Designing an antibody against a bacterial putative pre-16S rRNA nuclease

The antibody in this example covers a surface of a bacterial putative pre-16S rRNA nuclease that has three parts: a stretch of largely hydrophobic strands, a helix studded with charges, and a neighboring loop region. The binder is an Fv, whose heavy chain spans all three parts while its light chain lies against the helix. Every structure and outcome described here is a computational prediction, and none has been tested by experiment.

The target sequence is: MAKVLGIDFGKSRIGVALGENPFFAPFAILEGKNWNEVLRVLKKIIEENEISCIVLGIPKKDIIGANSFKEFLKEQISIPIRGLNEDFTSKEALDYSIKMGYSKKSRKHLDDVAACMLLEKFFENYDCKDKS

The starting heavy and light chains are: VH: EVQLQQSGPELEKPGASVKISCMASGYDFTRFEMNWVKQSNGKSLEWIGNIYPFFGRTRYNQKFKDKATLTVDKSSSTAYMQLKSLTSEDSAVYYCARYTITYDSPFALDYWGQGTSVTVSS VL: DIVMTQSPATLSVTPGDRVSLSCRASQSVDLFLHWYQQKSHESPRLLIKYASQSVIPSRFSGSGSGSDFTLSINSVEPEDVGVYYCQNDRSFPLTFGSGTKLEIK

This is the structural model for those sequences.
């Protein structure tokens, strides 16, 4: 079964989720300012979790930045990277976290929950095996 | 406020099995990998393996794959390590330790349990 | 497995000394290297992560990348007595150095 990585792109923070459709989990929140550092961490996560596909959220507020990041990753990572034109507010991520029963005690930010929501949205209509 | 509380000392005979618990509190147990580390002779540290509680996925150091079994109980936020076929070489202190990936703190064993002493008599 | 080699094995110092502890990896670990302190009868405690990121502002600092790393203590205090471990986090299995014991003369 294919394991997938969801990425909620942001300039200061990058949310990461992982799983296998239909089961996804919030996984990590990374500092997003240094793309070489982000790449190092993502490569480690991909290797350790045998990830075969990436779903990257492309937010309306920064389409150019997100697509630049997508291209940066594509040059450095050999597995498929699929874009999804979607983003989620902190309120939406909080509501989702409450609905799913996730704890908030150890984290101030919900970027990884937003990445989890991106994965769920993507697999409503797509599959990593399909041509994007 | 993150705490990892381990079960108490064990004294066992060769050939027996032991199951050590590590109860987590103060954070979302399912979102962080739990690691197990053996400390021999009060100094030598060896990584045994880890488990991601959300999926129950385990990884083992090859040295320990036939010795240790890692499990979790998500409802009680508790990780377990079972050591089987005990020998004197298994006498050590065993730690659980949480693995973190945060936006300002990539990768590390940031919180450790107090340790569980296992003594295997000759 | 990536072998982590620490030196010296024991370091005896006077309070106030500036000291450096060495850690070498048998293969590059990039920046995936952490430092832990273990005081007598305690569990290890994370001091430095990702080669140089201090967990709490302190007299401890880390440097290096690839295969050569240093933990520095800018002014040793009696409470710093203990064993210091470096740890590979680049690849599985995770591996630890043999430790440097810090003592007060």
């Amino acid at each position: 079964m294919a394991k997938v990585l969801g990425i909620d792109f942001g300039k200061s923070r990058i949310g990461v989720a992982l799983g296998e459709n239909p089961f996804f989990a919030p996984f990590a929140i990374l500092e997003g300012k240094n793309w070489n550092e982000v790449l190092r961490v993502l490569k480690k996560i991909i290797e350790e979790n045998e990830i075969s596909c990436i779903v990257l959220g492309i937010p309306k507020k920064d389409i150019i930045g997100a697509n630049s990041f997508k291209e940066f990753l594509k040059e450095q990572i050999s597995i498929p990277i699929r874009g999804l034109n979607e983003d989620f507010t902190s309120k939406e991520a909080l509501d989702y976290s409450i609905k799913m029963g996730y704890s908030k005690k150890s984290r101030k930010h919900l970027d990884d929950v937003a990445a989890c929501m991106l994965l769920e949205k993507f697999f409503e209509n797509y599959d990593c095996k399909d041509k994007s | 406020e993150v705490q990892l509380q381990q079960s108490g000392p064990e004294l066992e005979k060769p050939g027996a099995s032991v199951k050590i618990s590590c109860m987590a509190s103060g954070y979302d147990f399912t979102r962080f990998e739990m690691n197990w580390v053996k400390q021999s002779n009060g100094k030598s540290l060896e990584w045994i393996g880890n488990i991601y509680p959300f999926f129950g996925r385990t990884r083992y150091n090859q040295k320990f794959k036939d010795k240790a079994t890692l499990t979790v109980d998500k409802s009680s936020s508790t990780a377990y390590m079972q050591l089987k076929s005990l020998t004197s070489e298994d006498s050590a202190v065993y730690y659980c330790a949480r693995y973190t990936i945060t936006y300002d703190s990539p990768f590390a064993l940031d919180y450790w349990g107090q340790g569980t002493s296992v003594t295997v008599s000759s | 497995d990536i072998v982590m080699t620490q030196s010296p094995a024991t370091l005896s110092v006077t309070p106030g000394d500036r000291v450096s502890l060495s850690c070498r990896a048998s293969q590059s670990v990039d920046l995936f290297l952490h430092w832990y302190q273990q005081k007598s009868h305690e569990s290890p405690r994370l001091l430095i992560k990702y080669a140089s990121q201090s967990v709490i502002p302190s007299r401890f600092s880390g440097s290096g990348s690839g295969s050569d790393f240093t933990l520095s203590i800018n002014s040793v205090e009696p409470e710093d007595v203990g064993v210091y471990y470096c740890q590979n986090d680049r690849s599985f299995p995770l591996t630890f150095g043999s430790g440097t014991k810090l003592e007060i003369k």

Residues are numbered sequentially along each chain, not by an antibody numbering scheme. Binder residues are labeled heavy or light. Each trial is compared with the baseline, the best design up to that point.

Trial 1 makes the mutation light Y50->K in CDR-L2, where the tyrosine packs against E37 of the target helix and hydrogen bonds to it. The change is predicted to be harmless, with no clear gain, and the baseline stays. The lysine forms a salt bridge with E37, and heavy Y103 picks up a contact with target E31. One polar interaction probably substitutes for another of similar value.

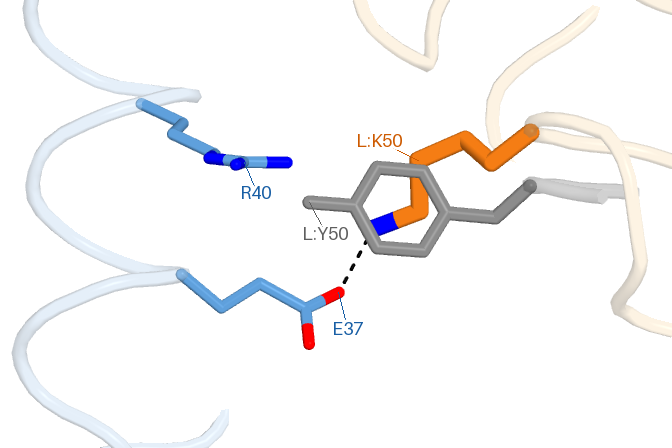
Light Y50->K is shown with target E37 and R40, with the old side chain gray, the new one orange and target residues blue, as in all the close-ups. Here and below, any dashes link polar atoms that lie close in one sampled model; the discussion ignores those that don't recur across predictions.

Trial 2 tests heavy D28->H in CDR-H1. The aspartate rests against target S103 and hydrogen bonds to its backbone. Histidine is predicted to impair binding and is not kept. The model cannot place this variant with confidence, so its contacts offer no explanation, although a compact carboxylate may simply suit this lysine-rich target loop better.

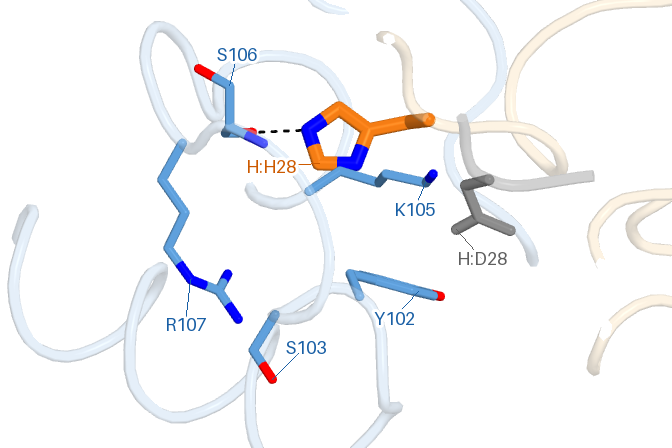
Heavy D28->H is shown with target Y102, S103, K105, S106 and R107.

In trial 3, heavy Y52->H replaces a CDR-H2 tyrosine that packs on target F27 and hydrogen bonds to the backbone of P26. This mutation is predicted to improve binding and enters the baseline. The histidine lacks the hydrogen bond and only grazes target L18 and F27, so the contacts do not account for the gain. A smaller ring might let its neighbors settle more comfortably against the strands.

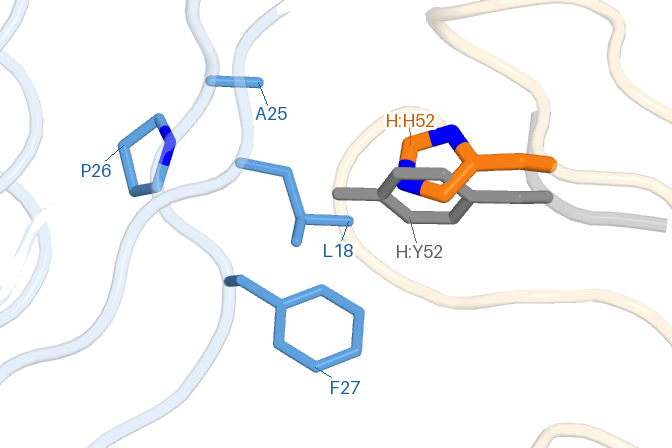
Heavy Y52->H is shown with target L18, A25, P26 and F27.

Trial 4 combines heavy F54->R/T102->N. The CDR-H2 phenylalanine lies on target F23, F24 and A25, while the CDR-H3 threonine only brushes target I29. Together the mutations are predicted to diminish binding sharply, and both are dropped. The arginine touches target A25 and Y102 but neither phenylalanine, and the asparagine stays as marginal as the threonine. Heavy F55 also loses target F23, and heavy R59 loses its hydrogen bond to target N49. Putting a charge on an aromatic patch is the likelier cause, though the two mutations are not separated here.

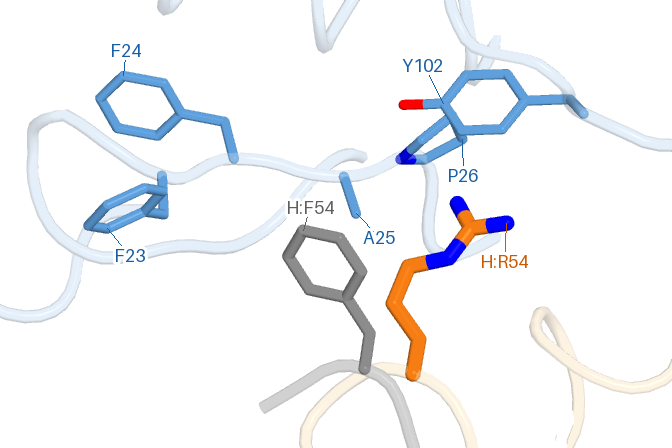
Heavy F54->R is shown with target F23, F24, A25, P26 and Y102.

Trial 5 introduces heavy P106->L at a CDR-H3 position that makes only a glancing contact with target V41. Predicted binding is essentially unchanged, and the proline stays. The leucine finds no consistent partner on the target, which suggests that extra hydrophobic bulk here has nothing to fill.

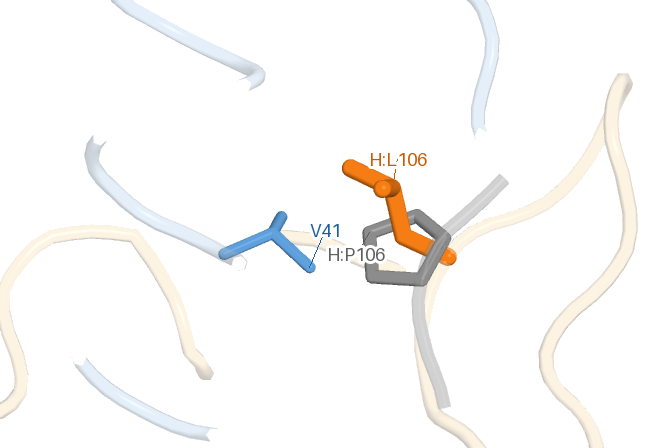
Heavy P106->L is shown with target V41.

Trial 6 turns to CDR-L1 with light F32->T. The phenylalanine sits against R40, V41 and K44 of the target helix. By the model, the variant is much less likely to bind, and it is discarded. No reliable bound structure emerges, so the reason must be inferred from the baseline. Arginine and lysine have long hydrocarbon stems that can pack against a ring, and threonine is probably too short to cover them.

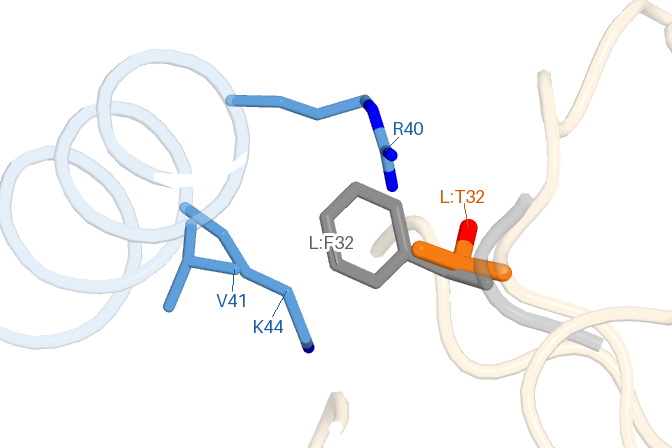
Light F32->T is shown with target R40, V41 and K44.

Trial 7 pairs heavy R31->F/D104->G. The CDR-H1 arginine packs on target P26 and forms a salt bridge with D112, and the CDR-H3 aspartate lightly touches target I29 and E31. The pair is predicted to boost binding, and both mutations join the baseline. The phenylalanine gives up the salt bridge but packs on target A25, P26 and Y102. The glycine makes a backbone-to-backbone hydrogen bond with target I29, and it removes a negative charge from beside E31. Broader nonpolar packing and a closer approach to the strand are both plausible benefits, and the credit cannot be divided between them.

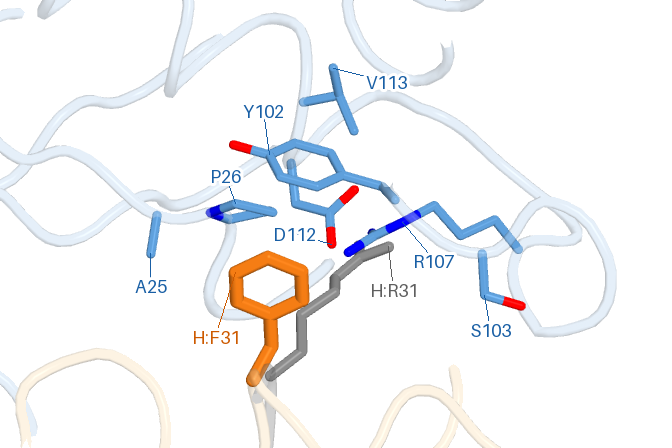
Heavy R31->F is shown with target A25, P26, Y102, S103, R107, D112 and V113.

Trial 8 applies heavy I101->V/G104->D within CDR-H3. The isoleucine packs on target A28, and the glycine holds the backbone hydrogen bond to I29. This combination is expected to hurt and is set aside. The valine still packs, on target F27 and A28, but the aspartate loses the hydrogen bond and sits close to the like charge of target E31. These contacts point toward the aspartate, without ruling out a cost from the shorter valine.

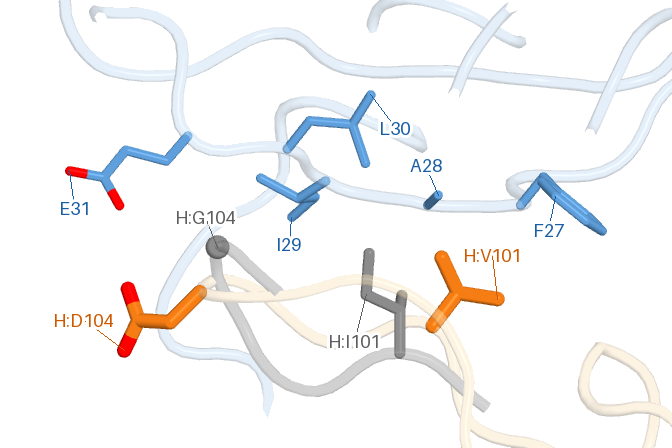
Heavy I101->V/G104->D is shown with target F27, A28, I29, L30 and E31.

In trial 9, light F92->I alters a CDR-L3 ring that lies against target E48. The mutation is predicted to be harmful, so the phenylalanine remains. Isoleucine keeps no lasting contact with the target. Both side chains are hydrophobic, so the difference probably comes from the reach and flat face of the ring.

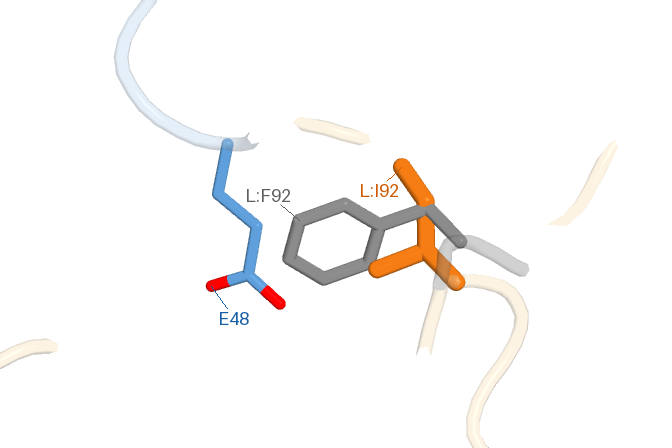
Light F92->I is shown with target E48.

Trial 10, heavy F31->G, removes the side chain that packs on target A25, P26 and Y102. The model makes this design less likely to bind, and the baseline is retained. Glycine keeps only a faint contact with P26. Because this is a single mutation, it supports the idea that the ring's packing contributes, though it does not show how phenylalanine alone compares with the original arginine.

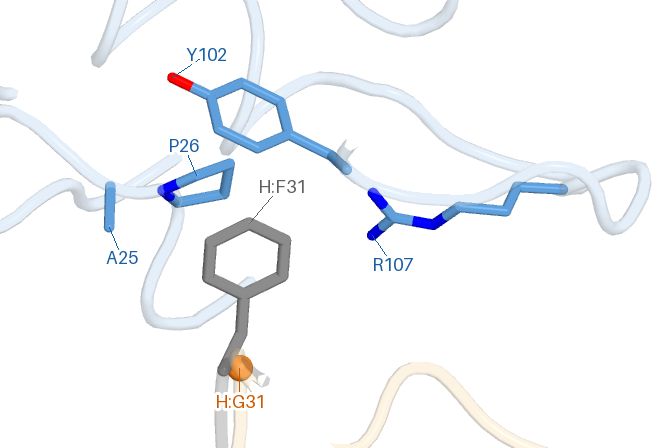
Heavy F31->G is shown with target A25, P26, Y102 and R107.

Trial 11 revisits the ring on target F23, F24 and A25 with heavy F54->S. Serine is predicted to diminish binding and is not adopted. It hardly reaches A25, and heavy F31 loses its own contact with that residue, as though the two rings support each other. Taken with trial 4, this suggests that the patch prefers a large nonpolar partner to a small polar or long charged one.

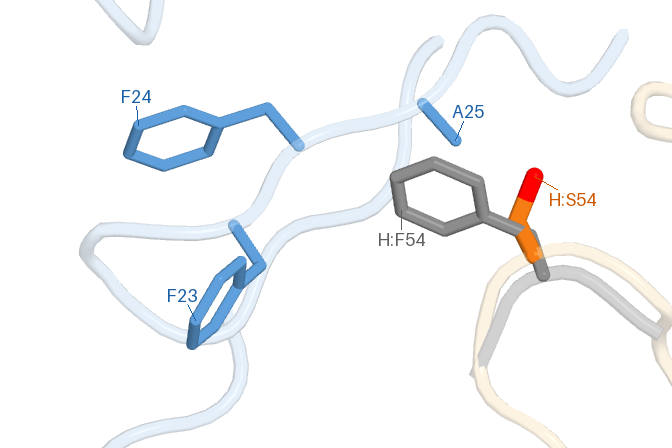
Heavy F54->S is shown with target F23, F24 and A25.

Trial 12 changes both chains, with heavy Y103->H/light D30->Y. Heavy Y103 packs on target R13, I29 and H109, while light D30 lies against target R40 and forms a salt bridge with it. The two together are predicted to impair binding, and neither is kept. The histidine retains only R13, and the new tyrosine makes no stable target contact. Light L31 also loses its packing on target R40, as does light Y50 on target E37. With contacts thinned in two places, either mutation or both could be responsible.

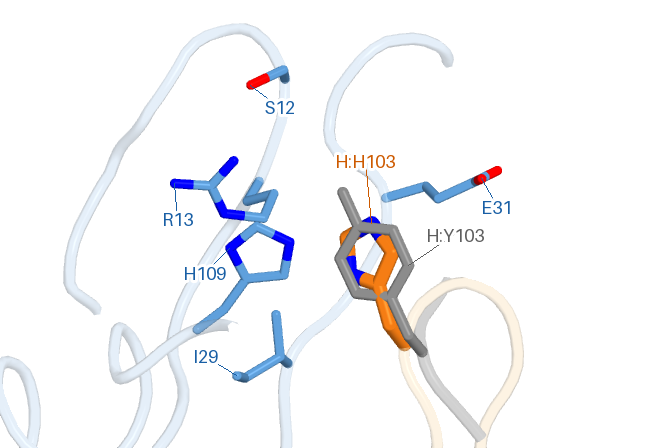
Heavy Y103->H is shown with target S12, R13, I29, E31 and H109.

Trial 13 makes heavy Y103->I/G104->D, replacing the tyrosine on target R13, I29 and H109 along with the glycine bonded to the I29 backbone. This pair is expected to hurt badly, and the baseline stands. The isoleucine keeps R13 and I29 but misses H109, and the aspartate has no steady partner. Losing both the ring's reach and the backbone bond probably loosens the tip of CDR-H3, although neither mutation is tested alone.

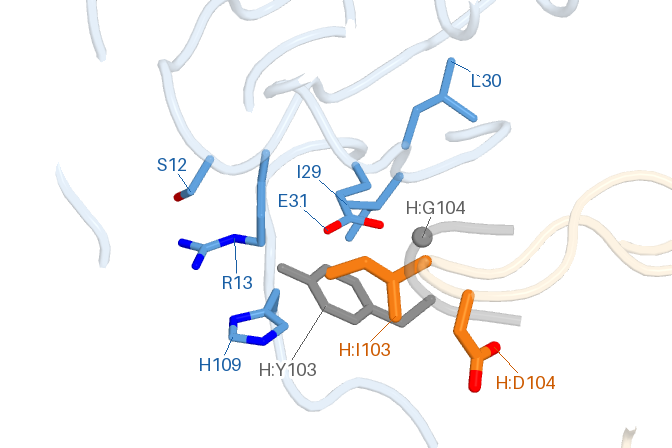
Heavy Y103->I/G104->D is shown with target S12, R13, I29, L30, E31 and H109.

Trial 14 tests heavy Y99->R, at a CDR-H3 tyrosine that hydrogen bonds to target K44. The mutation is predicted to be helpful and becomes part of the baseline. The arginine forms a salt bridge with target E48, while also sitting near the positive K44. Heavy I101 gains packing on target I45, and light R90 gains a backbone hydrogen bond to K44. The new charge pair and the closer fit to the helix seem to outweigh the repulsion, perhaps because light D89 already pairs with K44.

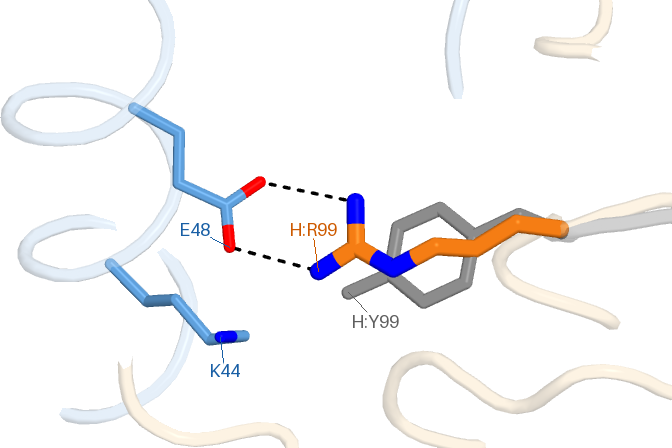
Heavy Y99->R is shown with target K44 and E48.

The best design overall carries heavy R31->F/Y52->H/Y99->R/D104->G and an unchanged light chain. It is predicted to bind far better than the starting antibody, and the model is confident in its interface.

Its sequences are: VH: EVQLQQSGPELEKPGASVKISCMASGYDFTFFEMNWVKQSNGKSLEWIGNIHPFFGRTRYNQKFKDKATLTVDKSSSTAYMQLKSLTSEDSAVYYCARRTITYGSPFALDYWGQGTSVTVSS VL: DIVMTQSPATLSVTPGDRVSLSCRASQSVDLFLHWYQQKSHESPRLLIKYASQSVIPSRFSGSGSGSDFTLSINSVEPEDVGVYYCQNDRSFPLTFGSGTKLEIK

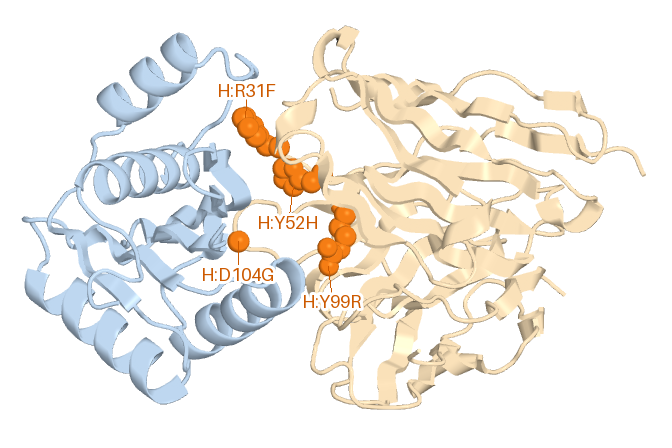
The whole final complex is shown with the target pale blue, the binder pale orange and the side chains that differ from the start as orange spheres.

On the target's strands, the predictions favor large nonpolar side chains. Phenylalanines at heavy 31, 54 and 55 cover the patch around target F23 to P26, and heavy I101 and F107 bridge from target F27 to I45 on the helix. The preferred CDR-H3 tip has tyrosine at heavy 103, reaching target R13, I29 and H109, followed by a glycine that bonds to the I29 backbone. Histidine is favored over tyrosine at heavy 52, for unclear reasons, and aspartate over histidine at heavy 28, beside the target loop.

On the helix, the predictions favor rings together with matched charges. Light F32 lies on target R40 and K44, and light F92 on target E48. Light D30, light D89, light R90 and heavy R99 pair with target R40, K44, E47 and E48, respectively. Light 50 accepts tyrosine or lysine, and heavy 106 proline or leucine. What to avoid, by the model, is shrinking the rings at light 32, light 92, heavy 31 and heavy 54. Designs that put a charge at heavy 54, replace heavy Y103 or restore aspartate at heavy 104 are also disfavored, though those mutations appear only in combinations.